Design review of a minibinder against ureidoglycolate hydrolase

The target is ureidoglycolate hydrolase from Selaginella moellendorffii, possibly a single domain of it.

Target sequence: MRAVPITEENFRPFGQLLGKIGDGCEYGSGDAQLNLANGIPRFYLMELRKTGLRFKRITHHARVTQCLGSVGAHPWYMAVSLPSIVDPSSQHEGAVRSNAGGHYYLPPSHASVQVFKIDGPRFIKLNEGTWHAGPLFGDRDSMVFYNLELSDTNVVDHTTHVFEDDVLIED

Starting binder sequence: GITMENLDEFVQFLLKEFGDEDEEEKRKKFKFMQKQGKLMKRAGQDTKEKLYERMKRYAEHFFPDNFDEEKFKKEFEKLFG

The predicted pose of the binder on its target:
Amino acid sequence: MRAVPITEENFRPFGQLLGKIGDGCEYGSGDAQLNLANGIPRFYLMELRKTGLRFKRITHHARVTQCLGSVGAHPWYMAVSLPSIVDPSSQHEGAVRSNAGGHYYLPPSHASVQVFKIDGPRFIKLNEGTWHAGPLFGDRDSMVFYNLELSDTNVVDHTTHVFEDDVLIED
Amino acid sequence: GITMENLDEFVQFLLKEFGDEDEEEKRKKFKFMQKQGKLMKRAGQDTKEKLYERMKRYAEHFFPDNFDEEKFKKEFEKLFG
Repeated sequence: MRAVPITEENFRPFGQLLGKIGDGCEYGSGDAQLNLANGIPRFYLMELRKTGLRFKRITHHARVTQCLGSVGAHPWYMAVSLPSIVDPSSQHEGAVRSNAGGHYYLPPSHASVQVFKIDGPRFIKLNEGTWHAGPLFGDRDSMVFYNLELSDTNVVDHTTHVFEDDVLIED
Repeated sequence: GITMENLDEFVQFLLKEFGDEDEEEKRKKFKFMQKQGKLMKRAGQDTKEKLYERMKRYAEHFFPDNFDEEKFKKEFEKLFG
């Protein structure tokens, strides 16, 4: 699966791409549009070891707009798919109940996944329910990321889908 | 109101009534739920309504097969009433 350079336009269905804003600018649409109201915000430096440009697992958080950006602006990749949470009263065929919150979703398909390359002094916001795999990278043994989520996101709001085979990413 | 003693007692109730018998898993779940309640209290998010909904979500997550909302509500009102 070939990675595409991220832009504000091509990432818009999944979240926001955010870059530098001048000191003194007022809050506006150029800032991350966040929902942190469902818990206690947790903002921390997350260290990840290299796993290569591949994934088999893809995850969504239903109750937060998570933000991620590389420390030092080193390039990294994120695989994403559109939110697929569904109303259980609508009788969607193939809907699955999440063991991480009890909501229902349609499993993401391999064909619906897009892979973005993020570089420069920019970060992303993931919309609630956006499926994501990453941060991924291949050039460094480890990387550090600014990570904004909730204090309970990774315990009770971590819905995972496992693909049958590894998805390989081409730069 | 919410006190740390009442929170601890409520979480112990959840583990006793709905939990499994693996002591290590019980300890992890106790520590997690206790910590979240402490964070809620520090953040001023510890109204009865917010605590009820947050602890209910954790109980549904940790004890999906054994959770009984009537027992949950009865004990919650007893301790936080």

All structures and binding effects described here are computed predictions, with no experimental measurement behind them.

Step 1 changes the binder's glutamine 36 to tryptophan, histidine 61 to methionine and phenylalanine 62 to alanine. Gln36, in helix 2, hydrogen-bonds to the target's Ser151. In helix 3, His61 hydrogen-bonds to the backbone of target Asn99 and Val155 and rests against Ala100 and Val156, while Phe62 leans on Val155. Predicted binding is much weaker, and the starting design remains the current lead. The variant has no reliable placement on the target, plausibly because it gives up hydrogen bonds and a hydrophobic ring together.

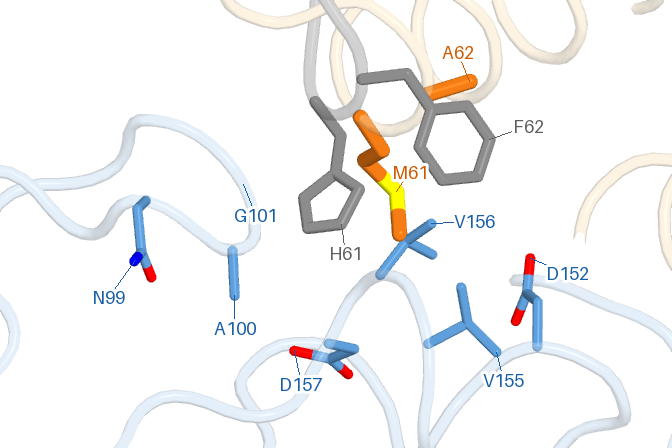
Histidine 61 to methionine and phenylalanine 62 to alanine, overlaid on the earlier pose near target Asn99, Val155 and Val156, with old side chains gray, new ones orange and target residues blue. Dashes in these pictures mark polar contacts in a single prediction; the description keeps to bonds found in a majority of the models.

Step 2 changes arginine 57 to tyrosine and histidine 61 to arginine, both in helix 3. Arg57 lies against the target's Arg63 despite their shared positive charge, and His61 holds its backbone hydrogen bonds. Predicted affinity falls sharply, and the bound position becomes uncertain. Any relief of charge repulsion is evidently not enough, and a long, flexible arginine may be a poor substitute for the compact histidine ring.

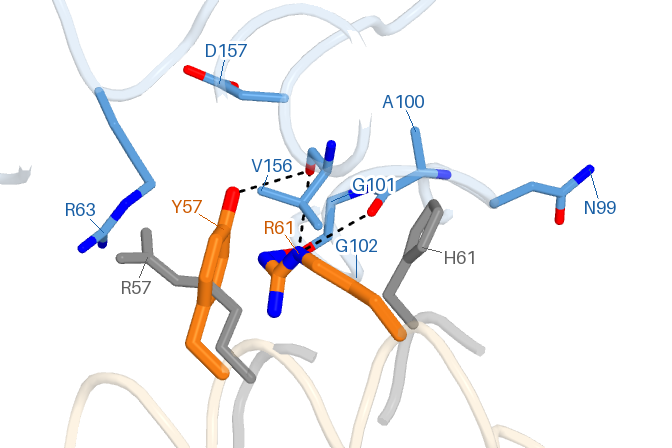
Arginine 57 to tyrosine and histidine 61 to arginine, near target Arg63, Asn99 and Val156.

Step 3 changes the binder's leucine 39 to valine and glutamine 45 to arginine. Leu39, in helix 2, grazes the target's Ile40 and Ser151, and Gln45, in a loop, sits against that same isoleucine. The variant is a poorer predicted binder and is set aside. Both new side chains meet target Ile40, and Arg45 adds a hydrogen bond to the backbone of target Gly39. These contacts look favorable and do not explain the decline.

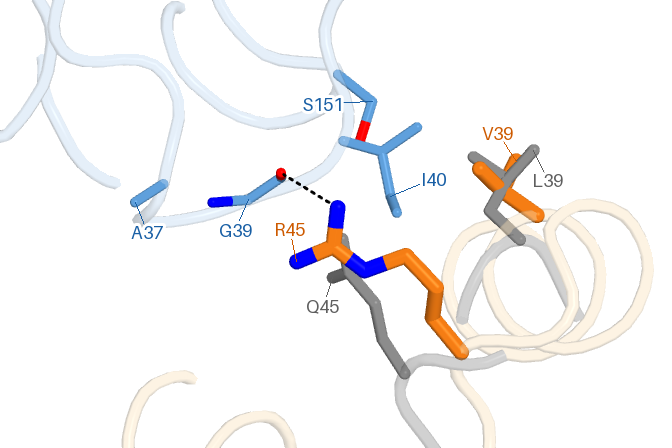
Leucine 39 to valine and glutamine 45 to arginine, beside target Gly39, Ile40 and Ser151.

Step 4 changes threonine 3 to serine and arginine 54 to threonine. Thr3 has no lasting target contact, while Arg54, in helix 3, only brushes the target's Asn38, Gly39 and Asp152. Predicted binding is stronger, and this variant becomes the current lead. Neither new residue engages the target, but the binder's Arg57 now forms a salt bridge with Asp152. Removing a neighboring arginine may free Arg57 to pair with that carboxylate, though the two changes are not tested apart.

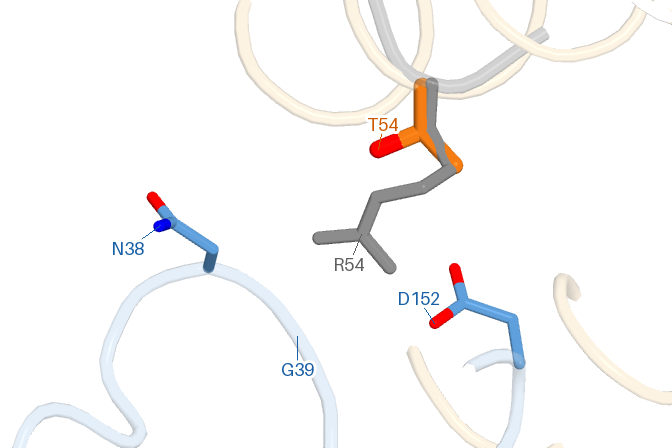
Arginine 54 to threonine, near target Asn38, Gly39 and Asp152.

Step 5 changes the binder's phenylalanine 13 to tryptophan, methionine 40 to tyrosine and lysine 48 to proline. Only Met40, in helix 2, reaches the target, and it just skims Ile40. Predicted affinity rises, so all three changes carry forward. Tyr40 now lies against target Ile40, while the binder's Gln45 largely lets go of it. A broad ring probably covers this branched hydrophobic side chain better than methionine does. Trp13 and Pro48 stay off the interface but could contribute through the binder's fold.

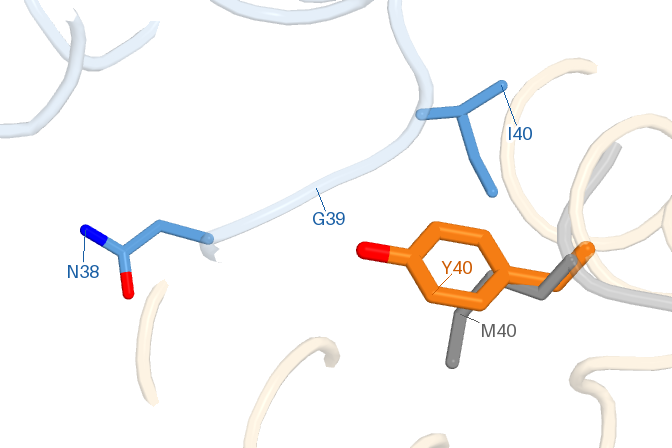
Methionine 40 to tyrosine, beside target Asn38, Gly39 and Ile40.

Step 6 changes phenylalanine 32 to leucine and arginine 57 to lysine. Phe32, in helix 2, covers the target's Asp152, Val155 and Val156, and Arg57 bridges to Asp152 while lying along Arg63. Although both substitutions are conservative, predicted binding is far weaker. No dependable pose emerges. Leucine keeps the hydrophobicity and lysine the charge, which suggests that the shape of the ring, the arginine's flat guanidinium group or both also matter.

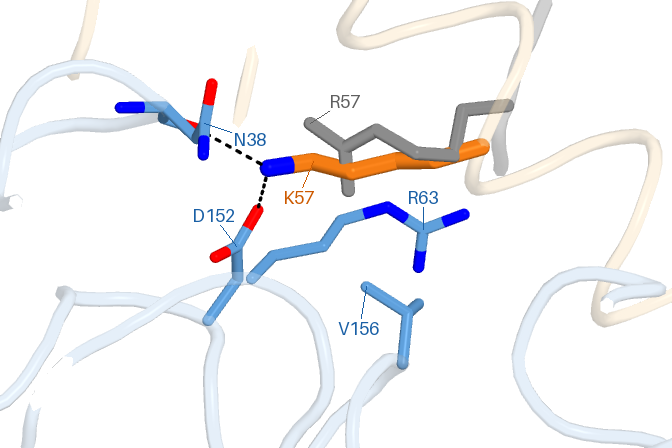
Arginine 57 to lysine, near target Arg63 and Asp152.

Step 7 changes tyrosine 58 to leucine and histidine 61 to glutamate. Tyr58, in helix 3, hydrogen-bonds to the target's Asp152 and presses against it and Val156, and His61 links the backbones of Asn99 and Val155. The result is a much poorer predicted binder. Leu58 keeps only the Val156 contact, and Glu61 touches only Val155. Elsewhere, Phe32 loses Val156 and Arg57 loses its salt bridge. Neither new side chain would normally donate a hydrogen bond, which probably helps unravel the polar network.

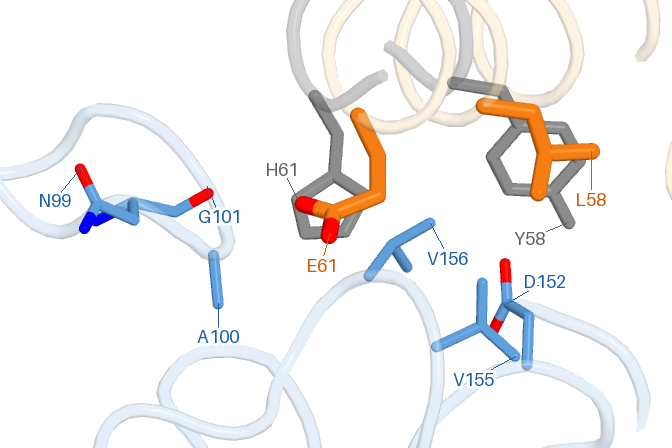
Tyrosine 58 to leucine and histidine 61 to glutamate, near target Asn99, Asp152, Val155 and Val156.

Step 8 changes the binder's glutamine 36 to valine, leucine 39 to arginine and phenylalanine 62 to leucine. Gln36 nestles against the target's Ser151 and hydrogen-bonds to it, Leu39 grazes that serine, and Phe62 contacts Val155. Predicted affinity falls steeply, and the variant cannot be placed with confidence. Valine has no polar group to offer the serine, but the added charge or the lost ring could be just as responsible.

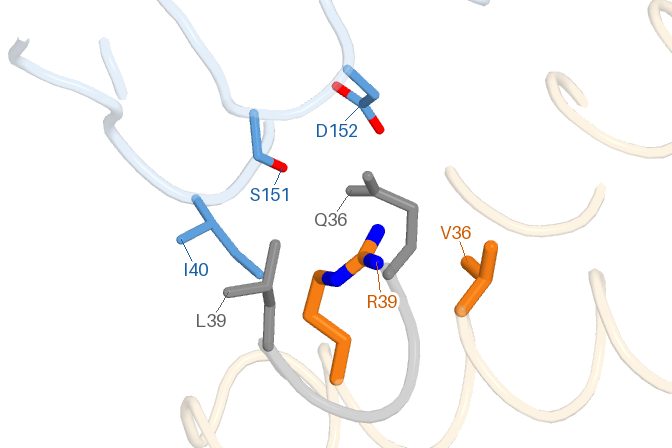
Glutamine 36 to valine and leucine 39 to arginine, near target Ile40, Ser151 and Asp152.

Step 9 changes arginine 57, tyrosine 58 and phenylalanine 62 each to leucine. Between them, these helix 3 residues touch the target's Arg63, Asp152, Val155 and Val156. Predicted binding is again much weaker, with no trustworthy complex to inspect. The changes remove both polar partners of Asp152, and hydrophobic side chains alone are unlikely to compensate for covering a charged carboxylate.

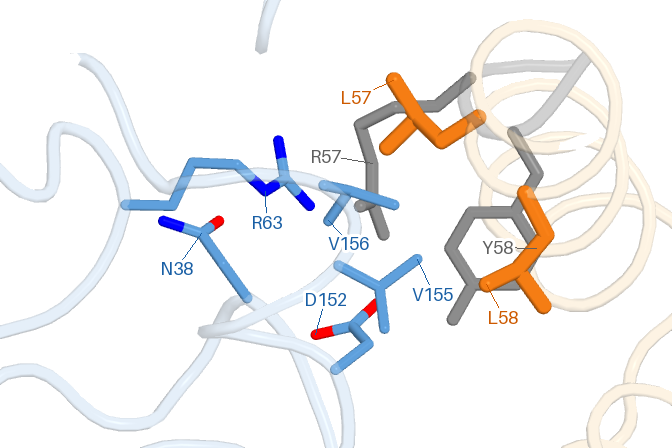
Arginine 57 to leucine and tyrosine 58 to leucine, around target Arg63, Asp152 and Val156.

Step 10 changes glutamine 36 to asparagine and glutamine 45 to leucine. Gln36 lies against and hydrogen-bonds to the target's Ser151, whereas Gln45 now only skims target Ile40. This is a far poorer predicted binder. Asn36 keeps the hydrogen bond but not the close fit, Leu45 merely brushes target Gly39 and Ile40, and His61 loses contact with Ala100. The shorter amide may pull the binder out of position, although such modest contact differences do not fully explain so large a loss.

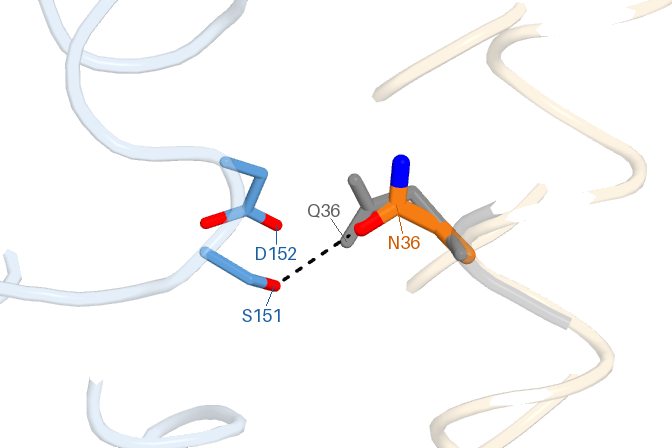
Glutamine 36 to asparagine, beside target Ser151 and Asp152.

Step 11 changes glutamine 45 to leucine and phenylalanine 62 to methionine. Gln45 has its marginal contact with target Ile40, and Phe62 rests on Val155. Predicted affinity falls a long way, and no convincing binding position remains. Flexible methionine may support the valine less well than a rigid ring does. However, Leu45 also features in the large loss of step 10, so either change could be the cause.

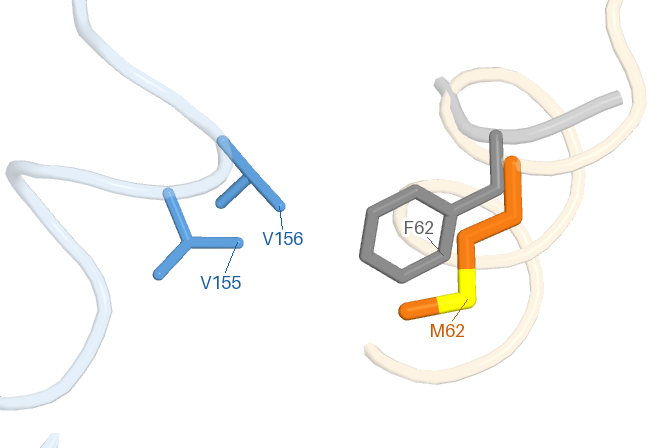
Phenylalanine 62 to methionine, beside target Val155 and Val156.

Step 12 changes the binder's glutamate 23 to aspartate and returns tyrosine 40 to methionine. Glu23 makes no regular target contact, and Tyr40 covers the target's Ile40. Predicted binding is weaker, so the tyrosine stays. Met40 once more only skims the isoleucine, and Gln45 settles back against it. Since Asp23 is also off the interface, this near reversal supports Tyr40 as a contributor to the gain in step 5.

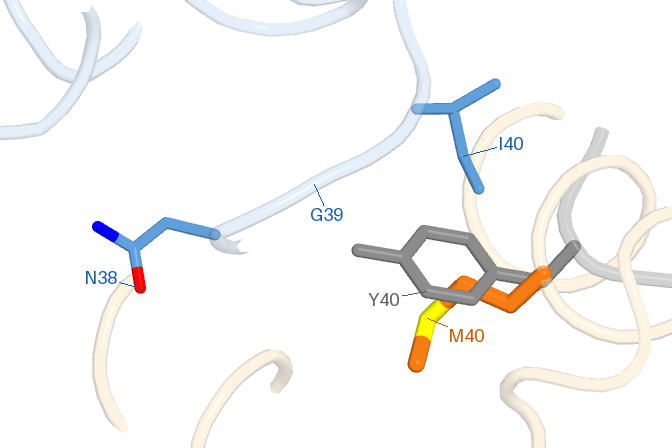
Tyrosine 40 to methionine, near target Asn38, Gly39 and Ile40.

Step 13 changes lysine 16 to aspartate and glutamine 36 to valine. Lys16, in helix 1, does not engage the target, while Gln36 holds Ser151. The variant is a much poorer predicted binder and lacks a reliable pose. Val36 is the likelier cause, as it removes a hydrogen bond and puts a beta-branched residue in a helix. The charge reversal at position 16 could also unsettle the fold.

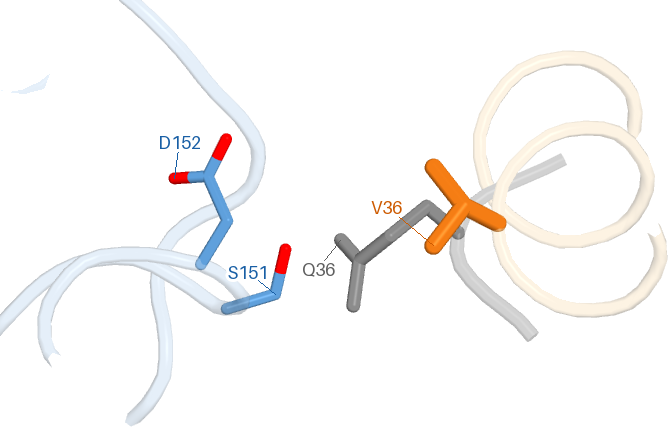
Glutamine 36 to valine, next to target Ser151 and Asp152.

Step 14 changes phenylalanine 32 to tyrosine and glutamine 36 to leucine. These helix 2 neighbors together contact the target's Ser151, Asp152, Val155 and Val156. Predicted affinity falls heavily, and the placement is again doubtful. The added hydroxyl may be hard to accommodate near the valines, while leucine cannot hydrogen-bond to the serine.

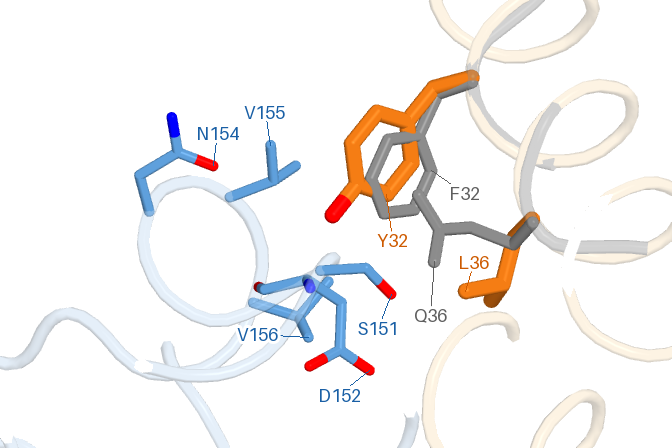
Phenylalanine 32 to tyrosine and glutamine 36 to leucine, overlaid on the earlier pose near target Ser151, Asp152, Val155 and Val156.

Step 15 changes phenylalanine 32 to leucine, glutamine 36 to lysine and tyrosine 58 to phenylalanine. Phe32 and Tyr58 both lie against the target's Asp152 and Val156, and Gln36 and Tyr58 hydrogen-bond to Ser151 and Asp152 respectively. Predicted binding is far weaker, without a credible bound structure. Phe58 lacks the hydroxyl that served Asp152, a plausible cost that cannot be separated from the other two changes.

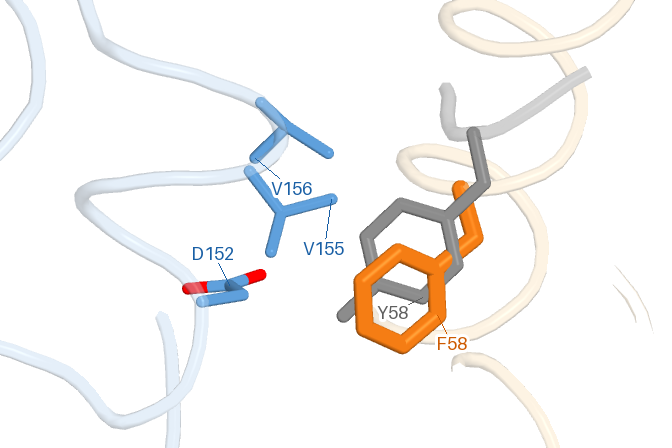
Tyrosine 58 to phenylalanine, near target Asp152, Val155 and Val156.

Step 16 changes phenylalanine 32 to tyrosine, tyrosine 58 to phenylalanine and histidine 61 to methionine. All three original residues touch the target's Val156, and the latter two supply hydrogen bonds. Predicted affinity falls greatly, leaving the pose unresolved. Moving a hydroxyl from one ring to the other apparently cannot preserve the interface, at least when the histidine's backbone bonds are removed too.

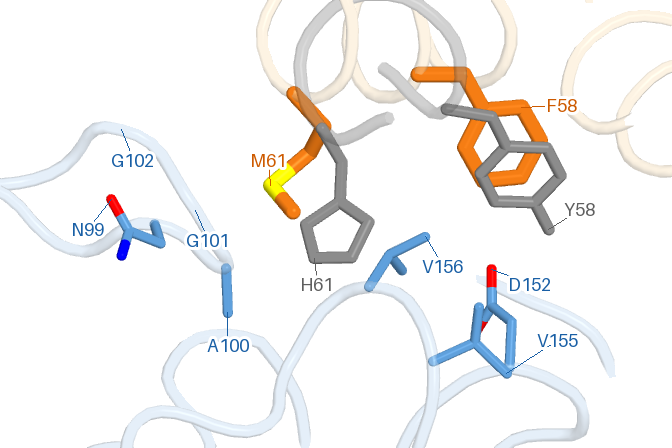
Tyrosine 58 to phenylalanine and histidine 61 to methionine, near target Asn99, Asp152, Val155 and Val156.

Step 17 changes the binder's glutamine 36 to alanine, leucine 39 to isoleucine and histidine 61 to tyrosine. Gln36 holds the target's Ser151, Leu39 grazes it, and His61 bonds to the backbone of Asn99 and Val155. Predicted binding is weaker, though less drastically than with the earlier changes at 36 or 61. Ala36 leaves the interface, but Ile39 meets target Ile40 and Ser151. Tyr61 lies against Asn99, Ala100, Val155 and Val156 and keeps the Val155 backbone bond. The binder's Ala43 and Gln45 gain contact with target Ile40, while Phe32 loses Asp152 and Phe62 loses Val155. A ring that can donate a hydrogen bond may partly replace histidine, and Ile39 may partly cover for the missing glutamine.

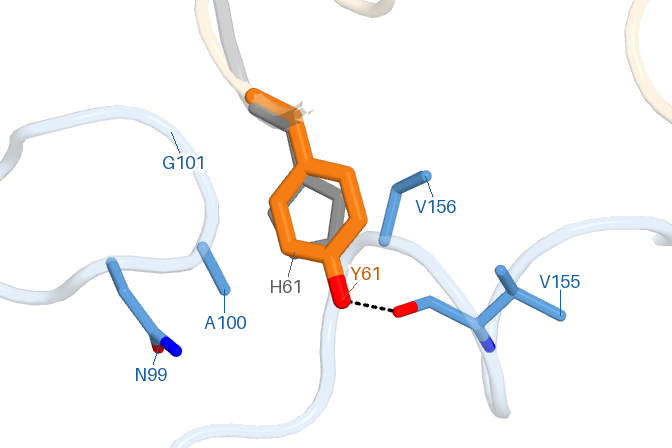
Histidine 61 to tyrosine, among target Asn99, Ala100, Val155 and Val156.

Step 18 changes the binder's lysine 38 to glutamate and glutamine 45 to arginine. Lys38, in helix 2, has no persistent target contact, and Gln45 only skims target Ile40. Predicted affinity rises, and the variant becomes the current lead. Arg45 lies along that isoleucine and hydrogen-bonds to the backbone of target Ala37 and Gly39, and the binder's Leu39 now meets the isoleucine too. Arginine's long stem and multiple donors seem well suited to this loop. In step 3 it reached only the Gly39 backbone, with Val39 and Met40 nearby, so any benefit probably depends on its surroundings. Glu38 stays off the interface, and its share is unknown.

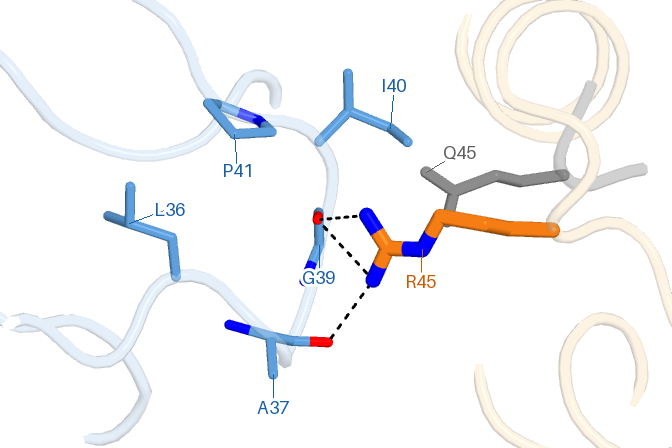
Glutamine 45 to arginine, along target Ala37, Gly39 and Ile40.

The step 18 design is the best overall, a much better predicted binder than the start, with a confidently modelled interface. It carries Ser3, Trp13, Glu38, Tyr40, Arg45, Pro48 and Thr54.

Final binder sequence: GISMENLDEFVQWLLKEFGDEDEEEKRKKFKFMQKQGELYKRAGRDTPEKLYETMKRYAEHFFPDNFDEEKFKKEFEKLFG

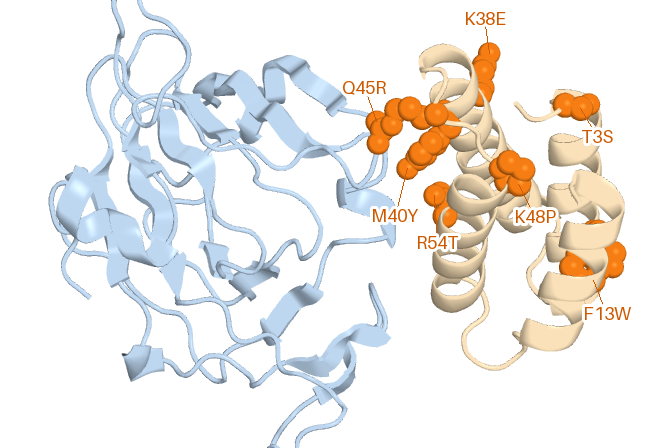
The final complex, with the target pale blue, the binder pale orange and the side chains that differ from the start as orange spheres.

The predictions favor keeping the binder's core around the target's Ser151, Asp152, Val155 and Val156. That means phenylalanines at 32 and 62 against the valines, glutamine at 36 for the serine, tyrosine at 58 and arginine at 57 for the aspartate, and histidine at 61 for the backbone of Asn99 and Val155. Every variant altering this set has weaker predicted binding, though none changes just one residue, so individual requirements remain inferences.

The predicted gains lie at the rim. They favor a small residue such as threonine at binder position 54, and leucine at 39, tyrosine at 40 and arginine at 45 to surround the target's Ile40 and bond to the backbone of its loop. They argue against replacing hydrogen-bonding side chains with purely hydrophobic ones, trading the core rings for aliphatic residues, placing leucine at 45, or removing Arg57 merely because it sits near the target's Arg63.